Researcher: The target is an archaeal two-component system response regulator, possibly just one domain of it.

Target sequence: MNSVKILIIDDDEDLIVSTKILLNGNGIEVIGAINGEEGIKKALEEKPDYIFIDIDMPGMDGWETLKKIKSHEELKNIPVAMLTATSLSDSIDREEIEGINDYITKPFTREDIIECLRQVYDF

Starting minibinder: SFSILEGLSEEERQILLKAVQAYERGEDNEDLIDELYERFDPRTIFYLVLAAVRLRRRRRRRRRRQQ

Modelled complex:
Amino acid sequence: MNSVKILIIDDDEDLIVSTKILLNGNGIEVIGAINGEEGIKKALEEKPDYIFIDIDMPGMDGWETLKKIKSHEELKNIPVAMLTATSLSDSIDREEIEGINDYITKPFTREDIIECLRQVYDF
Amino acid sequence: SFSILEGLSEEERQILLKAVQAYERGEDNEDLIDELYERFDPRTIFYLVLAAVRLRRRRRRRRRRQQ
Repeated sequence: MNSVKILIIDDDEDLIVSTKILLNGNGIEVIGAINGEEGIKKALEEKPDYIFIDIDMPGMDGWETLKKIKSHEELKNIPVAMLTATSLSDSIDREEIEGINDYITKPFTREDIIECLRQVYDF
Repeated sequence: SFSILEGLSEEERQILLKAVQAYERGEDNEDLIDELYERFDPRTIFYLVLAAVRLRRRRRRRRRRQQ
């Protein structure tokens, strides 16, 4: 795989920009969306290889966004990781939630993102 | 908070600023980000870049209000 396209859905525009800055030049193209509706639209348009969804968004939250993505025939097979402020050690049983490939705790690193991608792609 | 930026040396501040500016200009910043990884814990870098981005947005809002 020459490059990987990821979609980040997070209502914090500064976090989206910060992620683009952190990953710039690593063979990763980052598409940002500031809400679930925009995220779904961009997923259909850009066909990302992996989607990262912030849990705590106003209006349509991350879980609701995940559900809509998994119900869409064109999107349901795209790997998804959830972004959370909560420690993953306290949330280990949430791995049983269908449709999630991983959880990433904020603050996240360049390597956290790359490791998610490596579990699905030869990266 | 912007307080994390106050603890940086001038050299560290310049590396961070240049990394953000290079991205904004469409330039490769990987070497500059790698310099940050040599100096800071990776979790700290998340907060440094986020603080820098937020600070630049606040400065733009202040300048627009004063015009």

How does the binder sit?

Modeller: Every structure and binding effect here is computed, not measured. The binder's fourth helix lies along the target's helix from Glu13 to Leu22 and its Pro107–Thr109 loop, with binder Arg54 and Arg57 forming salt bridges to the acidic patch at target Asp12, Glu13 and Asp14. The second helix and following loop meet target Ile21 and Asn24, while the third helix reaches target Arg110.

Researcher: Take E30Y with I33K. Both third-helix residues only graze the target, Glu30 near its Asn24–Asn26 loop and Ile33 near its Ile21 and Leu22. Characterise the outcome.

Modeller: Predicted binding is impaired. Tyr30 rests on target Asn26, and Lys33 meets target Leu22 and the Asn24 backbone, but binder Asn29 loses its hold on Asn24. That loss may outweigh the gains.

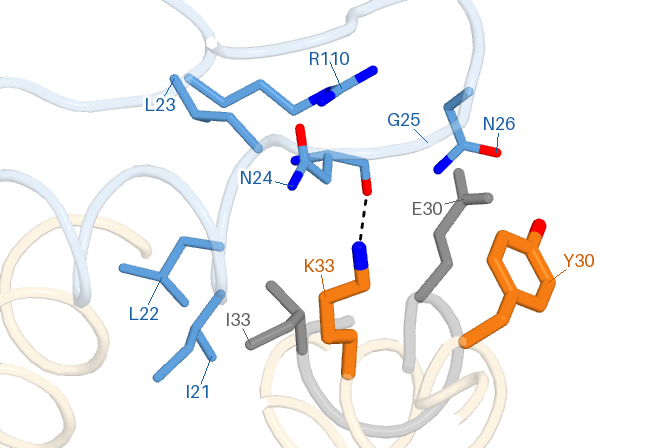
E30Y and I33K near target Ile21, Leu22, Asn24 and Asn26, with old side chains gray, new ones orange and target residues blue. Only one of the repeated predictions is pictured each time, with dashes for its possible hydrogen bonds; only those that persist from model to model count as bonds in the text.

Researcher: How does I33M with V53N stack up against the start? Val53, in the fourth helix, lies against target Asp14, Val17 and Ser18.

Modeller: Far behind in predicted binding. Met33 reaches target Leu22, while Asn53 keeps Val17, adds Ile21 and leaves Asp14 and Ser18. A polar amide may suit this snug site poorly, though the two changes aren't separated.

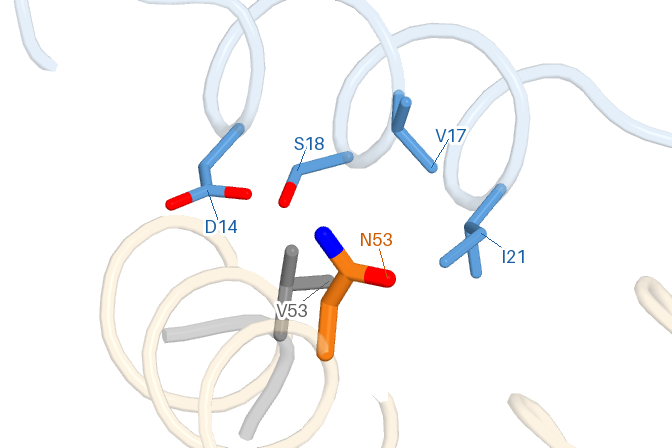
V53N beside target Asp14, Val17, Ser18 and Ile21.

Researcher: Would I33L with F46I help or hurt? Phe46, also in the fourth helix, contacts target Leu15, Pro107 and Phe108.

Modeller: Neither, really, in the prediction, so the start stays. Both new residues touch target Leu22, and Ile46 retains Pro107, though hydrogen bonding and the salt bridge to target Arg110 disappear. One set of nonpolar contacts seems able to replace another.

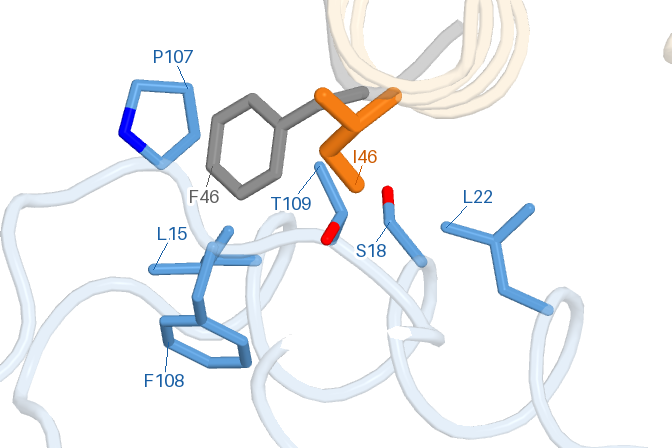
F46I among target Leu15, Leu22, Pro107 and Phe108.

Researcher: Next is Y23H with V49I. Second-helix Tyr23 touches target Lys20, Ile21 and Asn24; fourth-helix Val49 touches target Ser18, Ile21 and Leu22. What is the outcome?

Modeller: Improved predicted binding, and both changes carry forward. His23 keeps Lys20 and Ile21, Ile49 keeps all of valine's partners, and binder Tyr37 gains a hydrogen bond to target Glu111. Isoleucine's extra carbon may fill the largely nonpolar patch better, but histidine could contribute too.

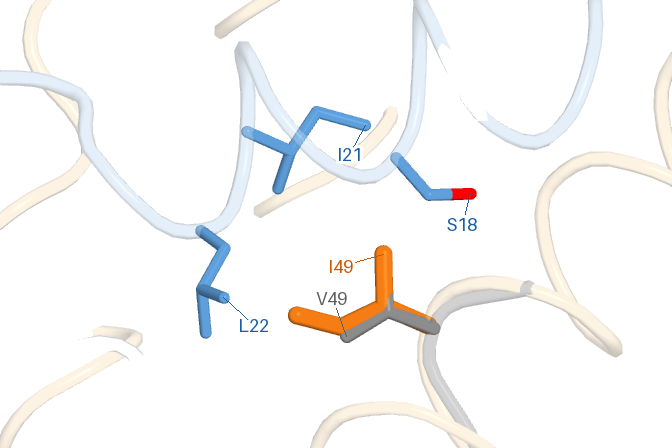
V49I against target Ser18, Ile21 and Leu22.

Researcher: How does N29P with I49V compare with the best design so far? Loop residue Asn29 hydrogen-bonds to target Asn24 and the Ile21 backbone, and Ile49 covers target Ser18, Ile21 and Leu22.

Modeller: It is predicted to fall behind. Val49 keeps the same partners, but Pro29 merely brushes Ile21. Proline cannot donate hydrogen bonds and valine fills less space; either could matter.

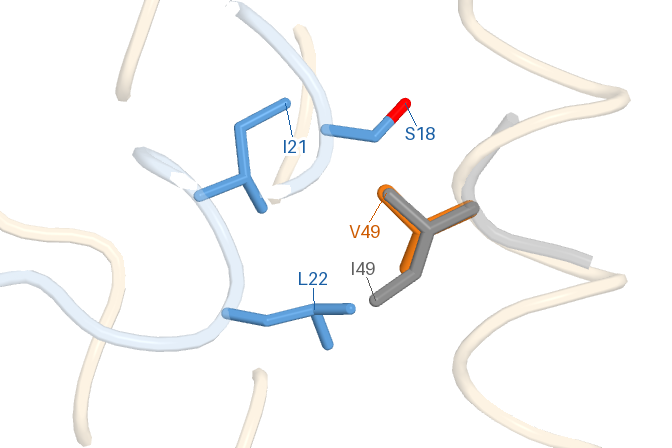
I49V beside target Ser18, Ile21 and Leu22.

Researcher: Would N29P help or hurt alongside L32Y instead? Third-helix Leu32 has no lasting contact with the target.

Modeller: Predicted binding is about the same, and neither change is kept. Pro29 again gives up the hydrogen bonds, and Tyr32 makes no lasting contact. This suggests that shrinking Ile49 caused the previous drop, unless tyrosine compensates indirectly.

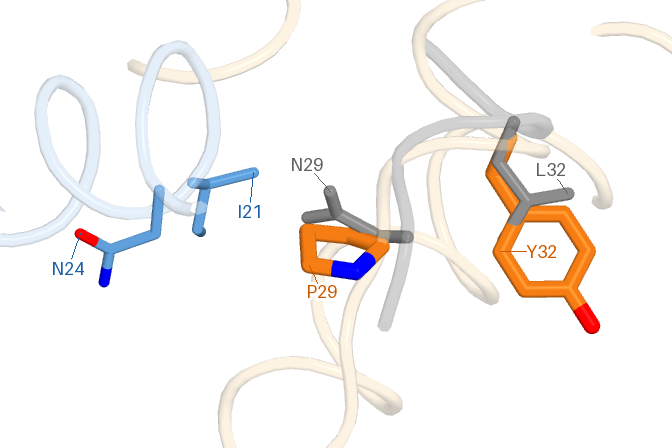
N29P and L32Y, with target Ile21 and Asn24.

Researcher: Characterise E27W with V53D. Loop residue Glu27 skims target Asn24, and Val53 sits on target Asp14 and Val17.

Modeller: Predicted binding is greatly impaired, and the binder has no reliable placement, so new contacts can't be described. Aspartate beside target Asp14 would plausibly be repelled, though the tryptophan may share the blame.

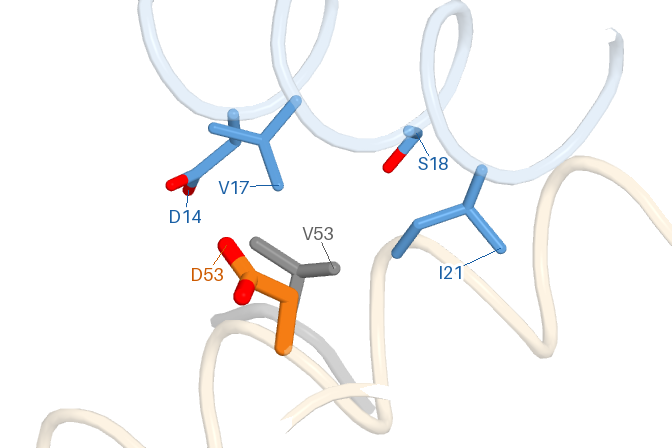
V53D with target Asp14, Val17, Ser18 and Ile21.

Researcher: Where does V20T with D28E stand? Second-helix Val20 touches target Ile21, and loop residue Asp28 hardly reaches target Asn24.

Modeller: Roughly level with the best design so far in predicted binding, so it isn't adopted. Both contacts stay as they were, probably because threonine resembles valine in shape and glutamate preserves the charge.

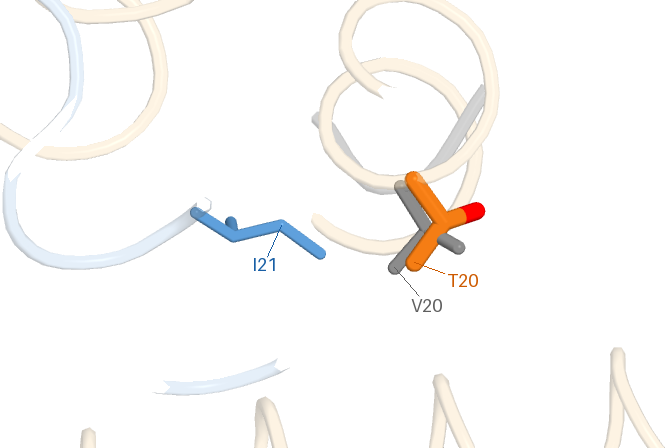
V20T next to target Ile21.

Researcher: Would P42G with F46M help or hurt? Early in the fourth helix, Pro42 rests on target Thr109, and Phe46 on target Leu15, Pro107 and Phe108.

Modeller: It is predicted to help, and becomes the best design so far. Gly42 makes little contact, while Met46 keeps Leu15 and Phe108 and trades Pro107 for Ser18. Binder Glu30 gains a backbone hydrogen bond to target Asn24. Flexible methionine may fit the hollow better, although glycine's share is unknown.

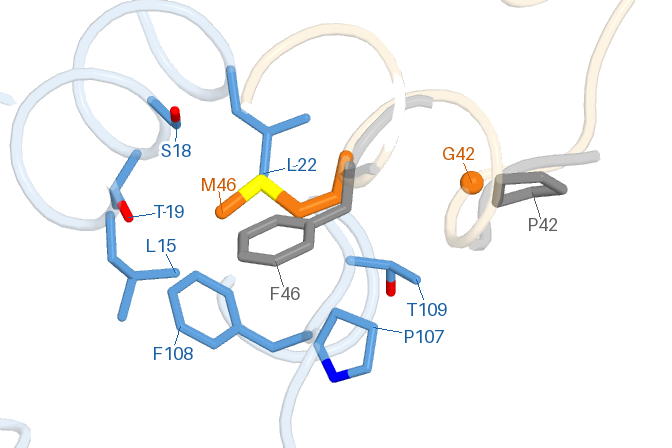
F46M and P42G near target Leu15, Ser18, Phe108 and Thr109.

Researcher: Now M46Q with R57N. Met46 occupies that hollow, and Arg57, further along the helix, forms salt bridges with target Glu13 and Asp14. What happens?

Modeller: Predicted binding is severely impaired. Gln46 touches target Pro107 and Phe108 but loses Leu15 and Ser18, and Asn57 offers only a hydrogen bond to Asp14. Both the nonpolar fit and the charge pairing probably suffer.

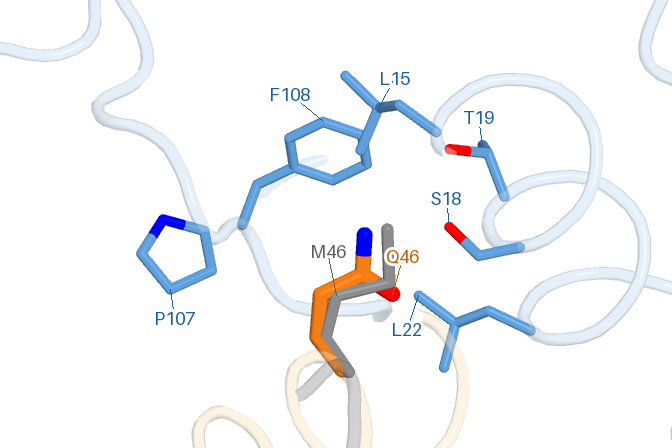
M46Q among target Leu15, Ser18, Pro107 and Phe108.

Researcher: How does I33V with R43K stack up? Ile33 now leans on target Ile21, and fourth-helix Arg43 on target Pro107 and Thr109.

Modeller: About level in the prediction, and it isn't kept. Val33 still meets Ile21, and Lys43 holds Thr109 while leaving Pro107. These sites appear to tolerate similar side chains.

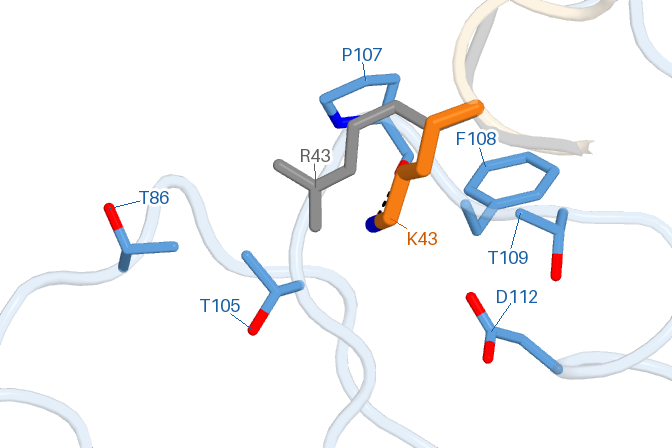
R43K near target Pro107, Thr109 and Asp112.

Researcher: Would R43N with V53H help or hurt? Arg43 lies on that same target loop, and Val53 on target Asp14 and Val17.

Modeller: It is predicted to hurt badly. Asn43 almost loses the loop. His53 keeps valine's partners and even hydrogen-bonds to Asp14, but binder Asn29 and Glu30 lose their backbone bonds to target Asn24. Every polar replacement of Val53 has accompanied a large drop, suggesting a preference for something small and nonpolar, though none came alone.

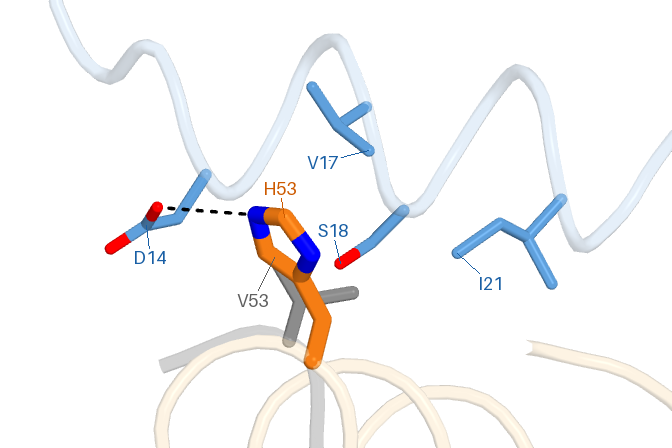
V53H beside target Asp14, Val17, Ser18 and Ile21.

Researcher: Characterise D28S with L50R. Asp28 sits at the fringe of target Asn24, and fourth-helix Leu50 presses against target Asp14.

Modeller: Predicted binding is strongly impaired. Ser28 stays peripheral, while Arg50 leaves Asp14 to touch target Leu15 and form a salt bridge with Asp12. That bridge may not repay the cost of fitting a long, charged side chain where leucine sat.

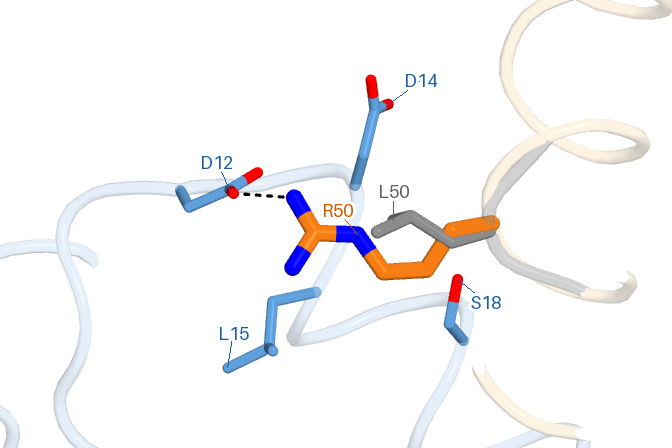
L50R among target Asp12, Asp14, Leu15 and Ser18.

Researcher: How does Y37H with R43K compare? Third-helix Tyr37 lies against target Arg110, and Arg43 against target Pro107 and Thr109.

Modeller: Roughly level in predicted binding, so the best design so far stands. His37 stays on Arg110 and adds a hydrogen bond; Lys43 keeps both partners and bonds to the Pro107 backbone. Small losses at target Ile21 and Asn24 may offset these gains.

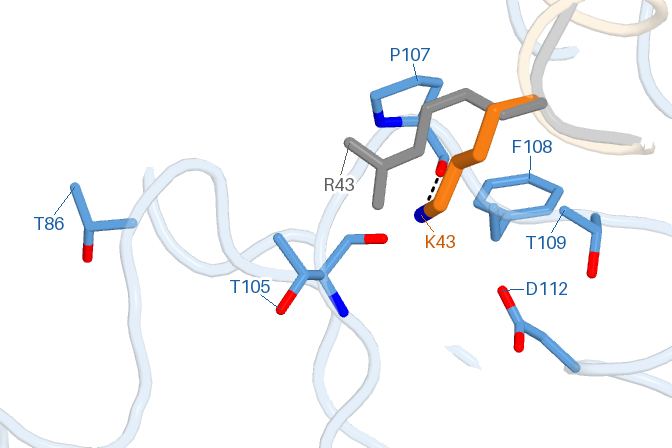
R43K beside target Pro107, Phe108 and Thr109.

Researcher: Would N29F with Y37K help or hurt? Asn29 hydrogen-bonds to target Ile21 and Asn24, and Tyr37 flanks target Arg110.

Modeller: It is expected to hurt considerably. Phe29 touches the same residues without hydrogen bonds. Lys37 pairs with target Glu111 but brings positive charge close to Arg110. Since one Pro29 mutant tolerated losing those bonds, repulsion or phenylalanine's bulk seems the likelier cause.

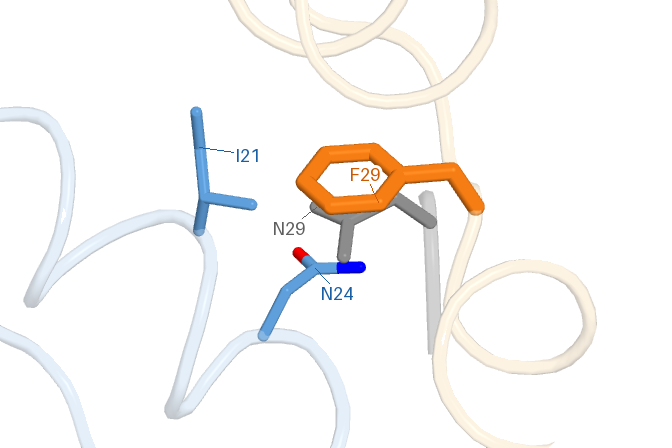
N29F against target Ile21 and Asn24.

Researcher: Characterise H23M with L50F. His23 contacts target Lys20 and Ile21, and Leu50 contacts target Asp14.

Modeller: Predicted binding is much impaired. Met23 adds target Asn24, and Phe50 spreads across target Asp12, Asp14 and Leu15. The added contacts don't explain the drop. As with arginine, a larger residue at position 50 may crowd the site, though Met23 could also be responsible.

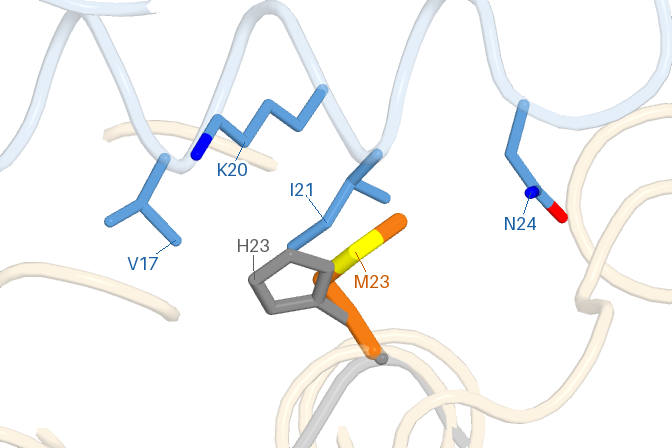
H23M near target Val17, Lys20, Ile21 and Asn24.

Researcher: Which design is best overall?

Modeller: The mutant carrying Y23H, P42G, F46M and V49I. Its predicted binding is far better than the start's, and its interface is modelled with confidence.

Final sequence: SFSILEGLSEEERQILLKAVQAHERGEDNEDLIDELYERFDGRTIMYLILAAVRLRRRRRRRRRRQQ

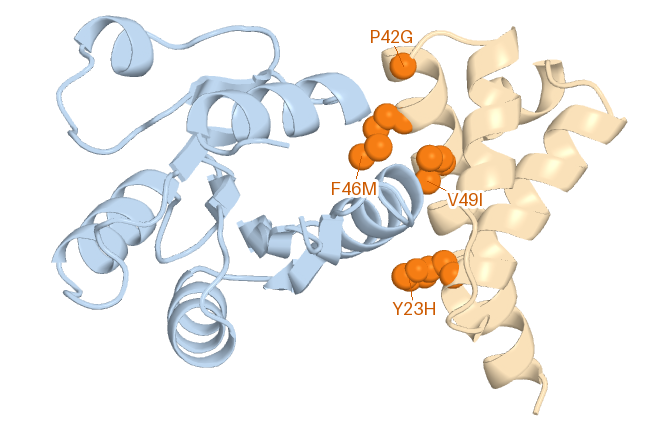
The whole final complex, with the target pale blue, the binder pale orange and side chains that differ from the start as orange spheres.

Researcher: What does this target want from a binder?

Modeller: With the caution that changes came in pairs, the predictions favor a closely fitted nonpolar face on the fourth helix: Met46 against target Leu15 and Phe108, Ile49 against Ile21 and Leu22, Leu50 against Asp14, and Val53 against Val17. Binder Arg54 and Arg57 supply positive charge for the target's acidic patch, although Arg54 was never varied.

The edges appear more forgiving. Arginine or lysine serves at binder position 43, tyrosine or histidine at 37, and a branched nonpolar residue at 33, while His23 and Asn29 sit by target Ile21. The predictions argue against polar residues at 46 and 53, larger ones at 50, and positive charge beside target Arg110, even where these bring a new hydrogen bond or salt bridge.